A tryptophan sits on a loop of the target, glycerate kinase from Shewanella, offering a broad ring for a binder to lean on. Nearby strands carry a mix of aromatic, polar and charged side chains.

Target sequence: MQYRIYILDVSPWGCGFQGEVAAQCDNGAPVWFYYQGNDQQAKQRFPINQWVTVELFGRLAKANLQTDIIEHRQSLQFPKHNCHFEASGQIVEITQTPDDTVYLLRSSFTLPFDNELGTSPISRGHWVNVTGELWATNWQT

Starting design, a helical minibinder of 78 residues: MKSEKKYVKKLIEMAEEGSPDSVEVIKEGIKALKAEGIPEEAIMFALGALIRYLYHNGLIDKETAKKLYAEVVKLVKQ

Co-folded model of the target and the binder:
């Protein structure tokens, strides 16, 4: 899923292969995400004070069925200073590969996630609450 | 990749059930994964996920998480 975001800061974690980005959506809402790559690759891909297009993915995610049958909810919230996300919506697609099962959440916008920490069987059409880590999929030329 | 994800879940379960000593959990995780012949890259992936999990659940702070990342790199590469 591609997003137009404004880069505020890039913070390496000191290991040489991972860090985090502080960014904003079009509406000013904070979007913080992890990246994989060295510090120079990160600065090239996430130039500070510029708009970029990134693909975001929910990793180590856990989906739980919405138990409130009165009303199904949609929302997506990013913590202000954390690369952790919370989202609610409907599972509209499940793609199985030899390596991964990818769930597509339709919320205020669409977010793919891995449901790696999920304990409940999740099917297309289910309404869920999802928590997880927000990651940029890295594109290297 | 499938086996890497299996070890992430197991390590997180160990951390939730066991001691809050994150360094000891990481050392035991490295020992167990190496004994099973798991490649170094896969070990780093699984332990990175554990460290982030501990951070997101408030069990360690961000500075500790960064130090553990550096330590994982050292311990895996010997």
């Amino acid at each position: 899923m591609q997003y137009r975001i404004y880069i505020l800061d890039v913070s390496p974690w000191g290991c040489g292969f991972q860090g985090e980005v502080a960014a904003q959506c079009d509406n000013g809402a904070p979007v913080w995400f992890y990246y994989q790559g060295n510090d120079q690759q990160a600065k090239q891909r996430f130039p500070i004070n510029q708009w970029v297009t990134v693909e975001l993915f929910g990793r180590l995610a856990k989906a739980n069925l919405q138990t409130d049958i009165i009303e199904h909810r949609q929302s997506l919230q990013f913590p202000k200073h954390n690369c952790h996300f919370e989202a609610s919506g409907q599972i509209v697609e499940i793609t199985q590969t030899p390596d991964d099962t990818v769930y597509l959440l339709r919320s205020s916008f669409t977010l793919p996630f891995d449901n790696e920490l999920g304990t409940s069987p999740i099917s297309r059409g289910h309404w869920v609450n999802v928590t997880g880590e927000l990651w940029a999929t890295n594109w290297q030329t | 990749m499938k086996s890497e994800k299996k070890y992430v879940k197991k390590l997180i379960e160990m951390a939730e059930e066991g001691s809050p000593d994150s360094v000891e959990v990481i050392k035991e995780g490295i020992k167990a994964l190496k004994a099973e012949g798991i490649p170094e890259e896969a070990i780093m992936f699984a332990l990175g996920a554990l460290i982030r999990y501990l951070y997101h659940n408030g069990l360690i702070d961000k500075e500790t998480a960064k130090k553990l990342y550096a330590e994982v790199v050292k311990l895996v590469k010997q």

All structures and outcomes here are model predictions, untested by experiment. Each round makes substitutions in the parent, the best binder so far, which stays the same unless a variant replaces it.

## Round 1: Tyr55

Problem: Tyr55, on the binder's third helix, rests against the target's Trp13. Would glutamine in its place make the binder better?

Solution: Probably not; it looks worse. The model cannot place this variant reliably, but glutamine plausibly misses the broad surface that one ring offers another.

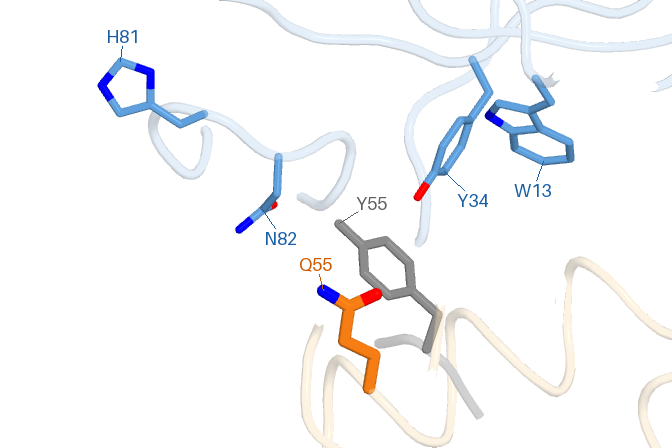
Glutamine in place of Tyr55 near the target's Trp13 and Asn82, with the old side chain gray, the new one orange and target residues blue. Here and below, any dashes link polar atoms that lie close in one sampled model; the description keeps to bonds found in a majority of the models.

## Round 2: Ile12 and Tyr55

Problem: Ile12, on the first helix, touches the target's Leu117. Will the target be bound less tightly with glycine in place of Ile12 and, again, glutamine in place of Tyr55?

Solution: Yes, far less tightly, by prediction, and the pose is uncertain. The drop exceeds that with glutamine alone, implicating glycine, which probably removes a hydrophobic contact and loosens the helix.

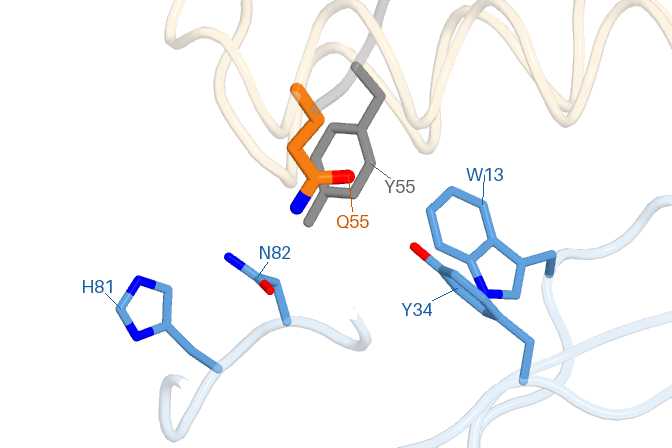
Glutamine in place of Tyr55, with the target's Trp13, Tyr34 and Asn82.

## Round 3: Tyr55 and Tyr69

Problem: Tyr69, on the fourth helix, touches the target's Trp13, Cys15, Phe17 and Gln18, hydrogen-bonding to the last. Suppose your budget covers only improvements. Does leucine in place of Tyr69, with arginine in place of Tyr55, qualify?

Solution: It doesn't; predicted binding goes down. No dependable pose emerges. Two rings beside the target's Trp13 go at once, so neither substitution can be singled out.

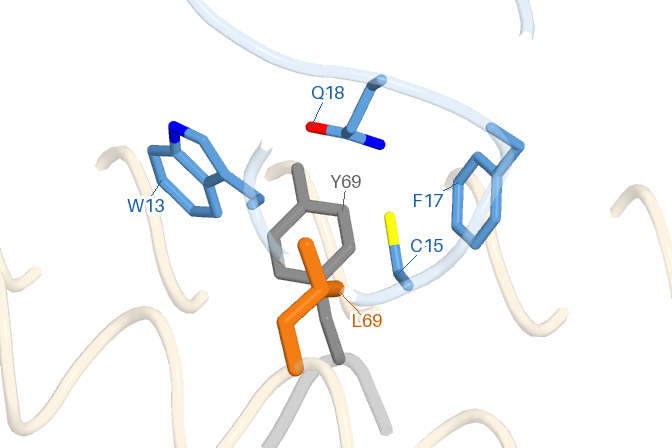
Leucine in place of Tyr69, with the target's Trp13, Cys15, Phe17 and Gln18.

## Round 4: Arg52 and Lys66

Problem: Arg52, on the third helix, lies against the target's Tyr34 and Trp135 and forms a salt bridge with its Glu133. Lys66, on the fourth, touches the target's Trp13. What is the net effect of asparagine in place of Arg52 and phenylalanine in place of Lys66?

Solution: A net loss in predicted binding, with the placement unresolved. Asparagine lacks arginine's reach and charge, though phenylalanine may share the blame.

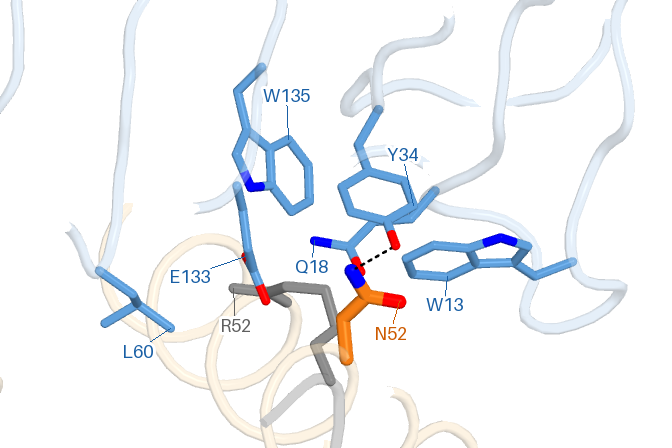
Asparagine in place of Arg52, with the target's Tyr34, Glu133 and Trp135.

## Round 5: Lys9 and Tyr55

Problem: Lys9, on the first helix, touches the target's Glu116. Would serine in its place, with valine in place of the Tyr55 that rests on the target's Trp13, make a better binder?

Solution: Probably not; it looks worse. Ser9 only grazes the target's Leu117, and Val55 finds no lasting partner. The binder shifts, and its His56 loses the target's Tyr34 and Glu133, suggesting that the shorter side chains hold it less securely.

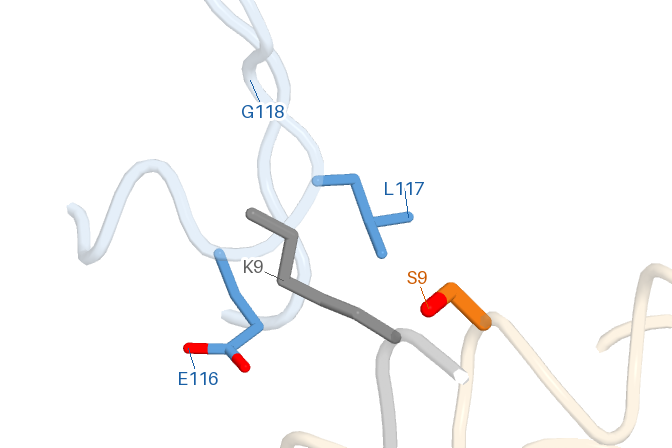
Serine in place of Lys9, with the target's Glu116 and Leu117.

## Round 6: Lys9

Problem: Will the target be bound less tightly with arginine in place of Lys9, beside the target's Glu116?

Solution: No, about equally tightly, the model predicts. Arg9 hydrogen-bonds to that glutamate's backbone, while the binder's Val73 loses the target's Phe17. Either long, positive side chain seems acceptable here.

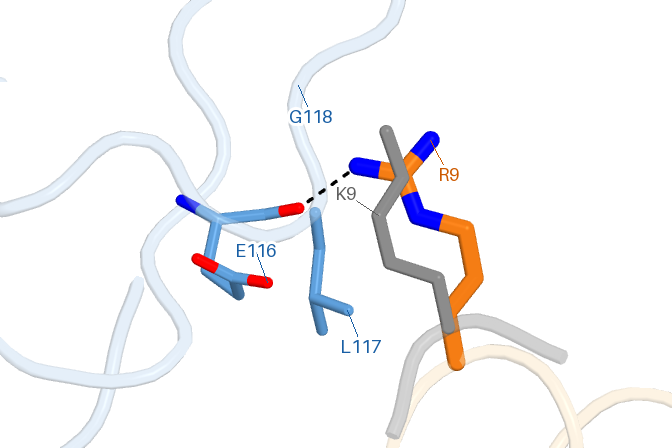
Arginine in place of Lys9, with the target's Glu116 and Leu117.

## Round 7: Tyr53 and Lys62

Problem: Tyr53, on the third helix, has no regular target contact. Lys62, on the fourth, touches the target's Trp13 and forms a salt bridge with its Glu20. Does phenylalanine in place of Tyr53, with glutamate in place of Lys62, qualify as an improvement?

Solution: It doesn't; expected binding falls, and the pose is in doubt. Repulsion between the two glutamates is a likely cause, although neither substitution is tried alone.

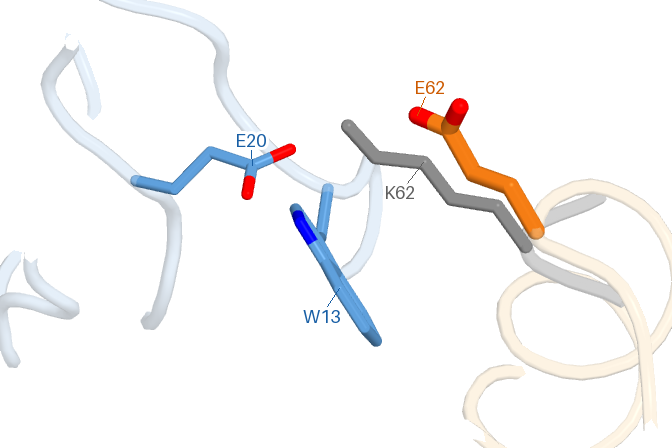
Glutamate in place of Lys62, laid onto the parent's pose, with the target's Trp13 and Glu20.

## Round 8: Phe45 and Ala70

Problem: Neither Phe45, on the third helix, nor Ala70, on the fourth, steadily touches the target. What is the net effect of tyrosine in place of Phe45 and lysine in place of Ala70?

Solution: A net gain in predicted binding, making this the new parent. Tyr45 hydrogen-bonds to the target's Arg59 and Lys70 reaches its Gly14, though the binder's Tyr69 loses the target's Cys15. Either new contact could account for the gain.

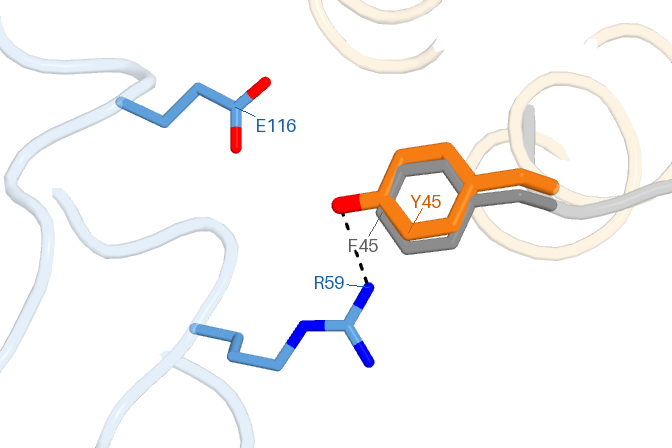
Tyrosine in place of Phe45, with the target's Arg59 and Glu116.

## Round 9: Met1 and Lys5

Problem: Met1, at the binder's tip, brushes the target's Asp99. Lys5, on the first helix, forms a salt bridge with the target's Asp100. Would phenylalanine in place of each make the binder better?

Solution: Probably not; it looks worse. Phe1 meets the target's Phe57, Val102 and Thr137, and Phe5 its Arg59 and Leu60. The extra packing may not repay the lost charge pairing with this acidic loop.

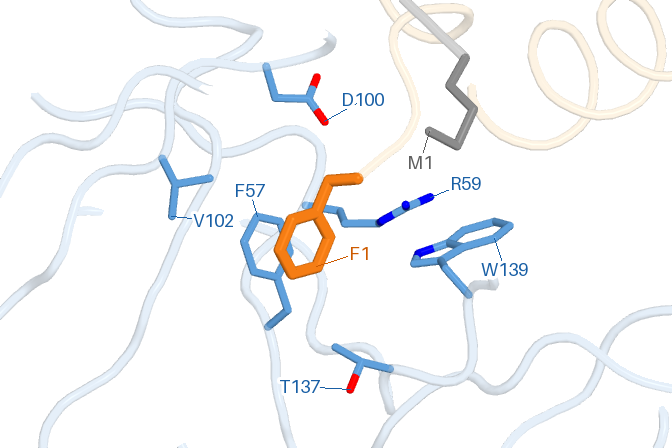
Phenylalanine in place of Met1, with the old binder laid onto the new pose, near the target's Phe57, Val102 and Thr137.

## Round 10: Arg52 and Tyr55

Problem: Arg52 pairs with the target's Glu133 but also lies near its positive Arg59, while Tyr55 touches its Trp13. Will binding weaken with glutamate in place of Arg52 and arginine in place of Tyr55?

Solution: No, predicted binding is about the same. The binder shifts: Glu52 touches the target's Trp13 and hydrogen-bonds to its Tyr34, which Arg55 skims. The binder's Glu41 and Tyr45 gain contacts with the target's Gln36, while its Lys62 loses a salt bridge. A different arrangement apparently compensates, so neither original residue is indispensable.

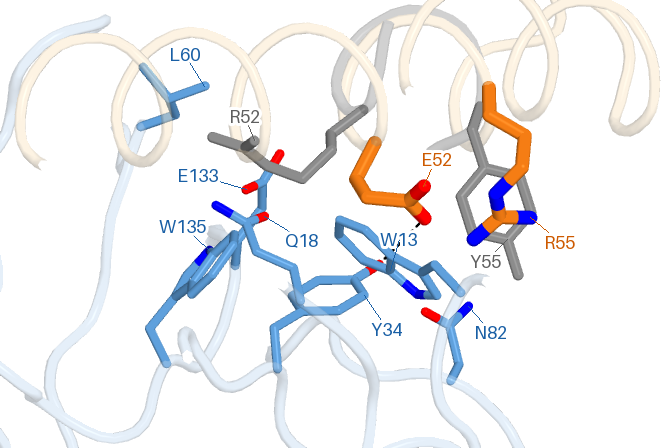
Glutamate in place of Arg52 and arginine in place of Tyr55, with the target's Trp13, Tyr34 and Glu133.

## Round 11: Ala49 and Arg52

Problem: Ala49, on the third helix, touches the target's Leu60, and Arg52 lies against its Tyr34, Glu133 and Trp135. Does leucine in place of Ala49, with tyrosine in place of Arg52, earn a share of your budget?

Solution: It doesn't; predicted binding drops sharply, with no trustworthy pose. Two bulky side chains a helical turn apart may crowd the interface, and tyrosine cannot form the salt bridge.

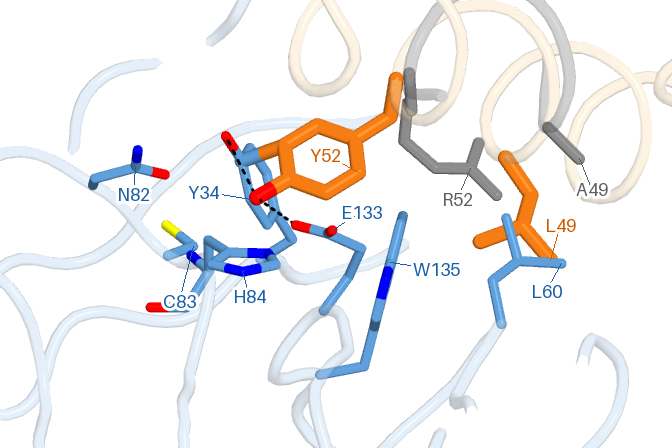
Tyrosine in place of Arg52 and leucine in place of Ala49, with the target's Tyr34, Leu60, Glu133 and Trp135.

## Round 12: Tyr69

Problem: Tyr69 now touches the target's Trp13 and Phe17 and hydrogen-bonds to its Gln18. What is the net effect of leucine in its place, this time alone?

Solution: A net gain in computed binding, and Leu69 is carried forward. It nestles against the target's Cys15, Phe17 and Gln18, while the binder's Arg52 picks up the target's Trp13 and the hydrogen bond to Gln18. The smaller side chain may let the binder settle better. Round 3's loss may therefore reflect Arg55, although the parent differed then.

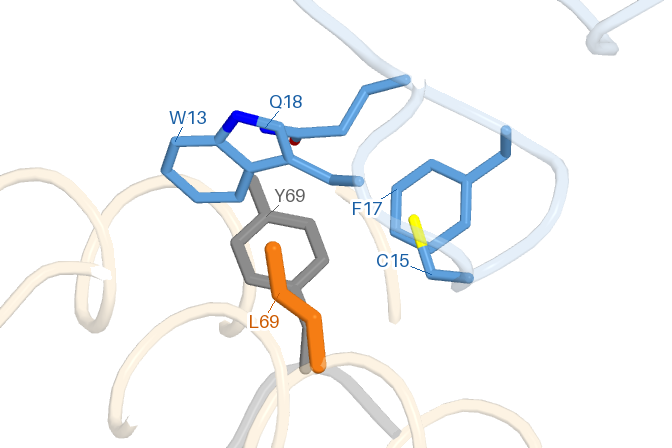
Leucine in place of Tyr69, with the target's Trp13, Cys15, Phe17 and Gln18.

## Round 13: Ser22, Met44 and Ala46

Problem: Ser22, on the second helix, and Ala46, on the third, have no stable target contacts, and Met44 just grazes the target's Phe17. Would proline in place of Ser22, lysine in place of Met44 and isoleucine in place of Ala46 make the binder better?

Solution: Probably, yes, and all three enter the parent. Lys44 lies against the target's Phe17, as lysine's long hydrocarbon stem allows. Pro22 and Ile46 still lack steady target contacts but might stabilize the fold, so the credit cannot be assigned.

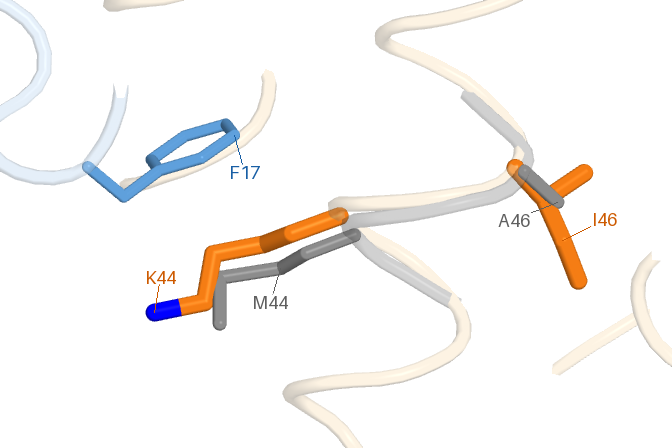
Lysine in place of Met44 and isoleucine in place of Ala46, with the target's Phe17.

## Round 14: His56 and Lys62

Problem: His56, on the third helix, hydrogen-bonds to the target's Tyr34 and Asn82 and touches its His84 and Glu133. Lys62 pairs with the target's Glu20. Will the target be held less tightly with tyrosine in place of His56 and histidine in place of Lys62?

Solution: Yes, less tightly, according to the model. Tyr56 gains a backbone hydrogen bond with the target's Lys80 but loses both earlier ones. His62 trades the salt bridge for a hydrogen bond. Either exchange could be costly.

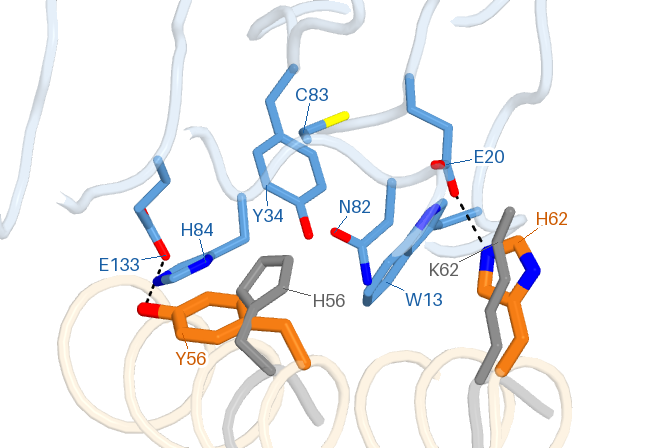
Tyrosine in place of His56 and histidine in place of Lys62, with the target's Glu20, Tyr34 and His84.

## Round 15: Lys9, Ala49 and Lys62

Problem: Lys9 hydrogen-bonds to the backbone of the target's Glu116, Ala49 brushes its Leu60, and Lys62 pairs with its Glu20. Does arginine in place of both lysines, with leucine in place of Ala49, qualify as an improvement?

Solution: It doesn't; predicted binding falls steeply. Both arginines form salt bridges, but Leu49 scarcely reaches the target's Gln36 and Arg59. The binder's Arg52 and His56 lose their hydrogen bonds to the target's Gln18 and Tyr34. Leu49, shared with round 11, is a suspect, though never tried alone.

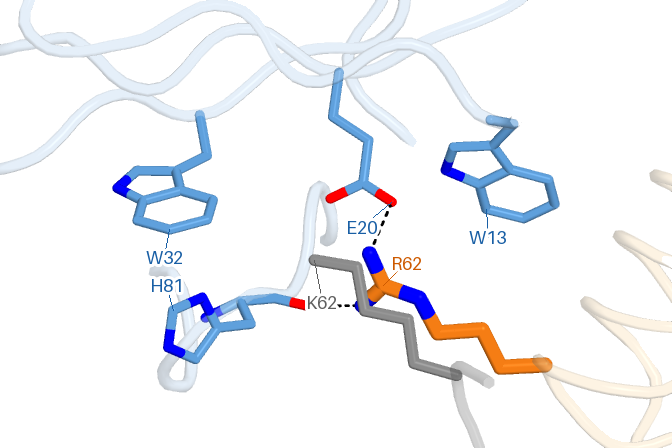
Arginine in place of Lys62, with the target's Trp13 and Glu20.

## Round 16: Lys2 and Arg52

Problem: Lys2, on the first helix, skims the target's Pro98. Arg52 touches the target's Trp13, Tyr34 and Trp135 and bonds with its Gln18 and Glu133. What is the net effect of arginine in place of Lys2 and lysine in place of Arg52?

Solution: A net loss in modelled binding. Arg2 only brushes the target's Asp99. Lys52 keeps the aromatic contacts and hydrogen bond but misses the target's Glu133, which may matter when the binder finds no compensating arrangement.

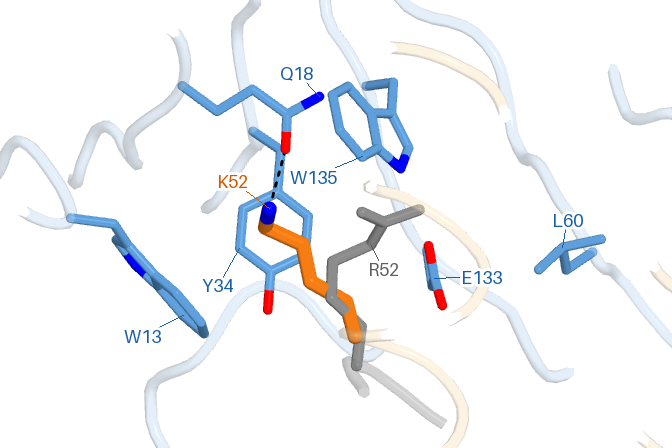
Lysine in place of Arg52, with the target's Gln18, Tyr34, Glu133 and Trp135.

## Round 17: His56

Problem: His56 sits among the target's Tyr34, Asn82, His84 and Glu133. Would asparagine in its place make the binder better?

Solution: Probably not; it looks worse. Asn56 hydrogen-bonds to the target's Tyr34 and Glu133 and, through backbone, to its Lys80, but loses its Asn82. The contacts do not clearly explain the loss; histidine's ring may simply fit better.

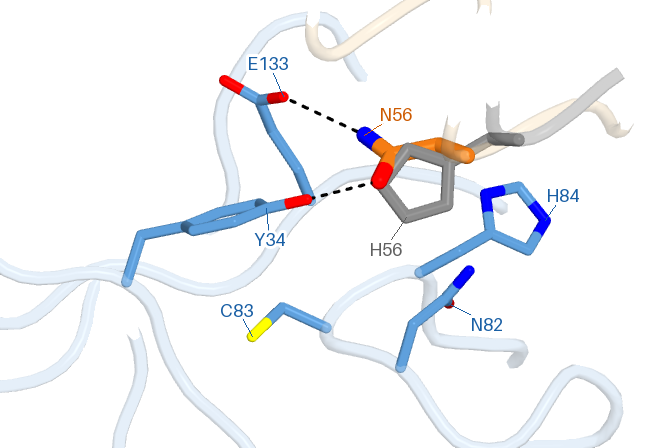
Asparagine in place of His56, with the target's Tyr34, Asn82, His84 and Glu133.

## Round 18: Pro39 and Tyr45

Problem: Pro39, in a binder loop, has no steady target contact, and Tyr45 now only grazes the target's Gln36 and Arg59. Will binding weaken with serine in place of Pro39 and asparagine in place of Tyr45?

Solution: No, it is predicted to tighten, and both substitutions are kept. Asn45 hydrogen-bonds to the target's Gln36, a natural pairing of two amides. Ser39 makes no lasting contact but could contribute through the loop.

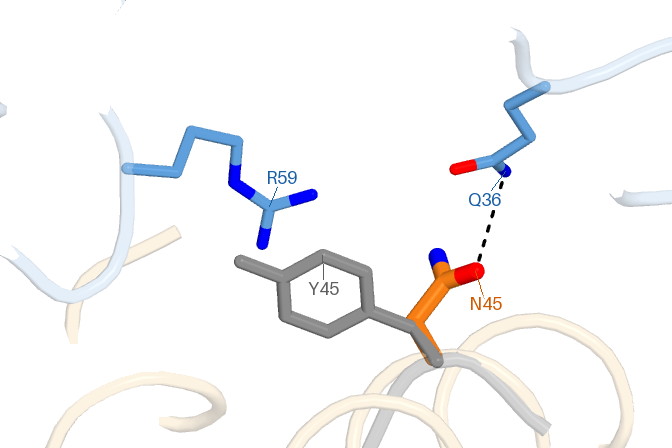
Asparagine in place of Tyr45, with the target's Gln36 and Arg59.

## The resulting design

The best design overall comes from round 18: MKSEKKYVKKLIEMAEEGSPDPVEVIKEGIKALKAEGISEEAIKNILGALIRYLYHNGLIDKETAKKLLKEVVKLVKQ

It carries Pro22, Ser39, Lys44, Asn45, Ile46, Leu69 and Lys70. Its interface is modelled with confidence, and its predicted binding is far better than the starting design's.

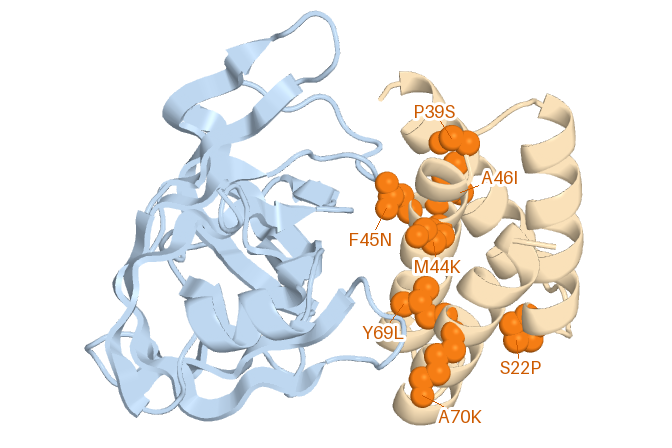
The whole final complex, with the target pale blue, the binder pale orange and side chains that differ from the start as orange spheres.

## What this target wants

The predictions favor surrounding the target's Trp13 with the binder's Tyr55, Lys62, Ala65 and Lys66, and covering its Phe17 with Lys44, Leu69 and Val73. Leucine at position 69 is the only gain traced to a single substitution.

Against the target's strands, they favor arginine at binder position 52, reaching Gln18, Glu133 and the aromatic rings; histidine at 56, beside Tyr34 and His84; and a small polar residue at 45, facing Gln36. The favored design also sets lysines 5, 9 and 62 against the target's Asp100, Glu116 and Glu20, Lys70 against its Gly14, and hydrophobic Ile12 against its Leu117.

The predictions argue against glycine at binder position 12, glutamine at 55 and asparagine at 56. On evidence from combined substitutions only, they also discourage bulk at 49 and giving up the positive charge at 5 or 62.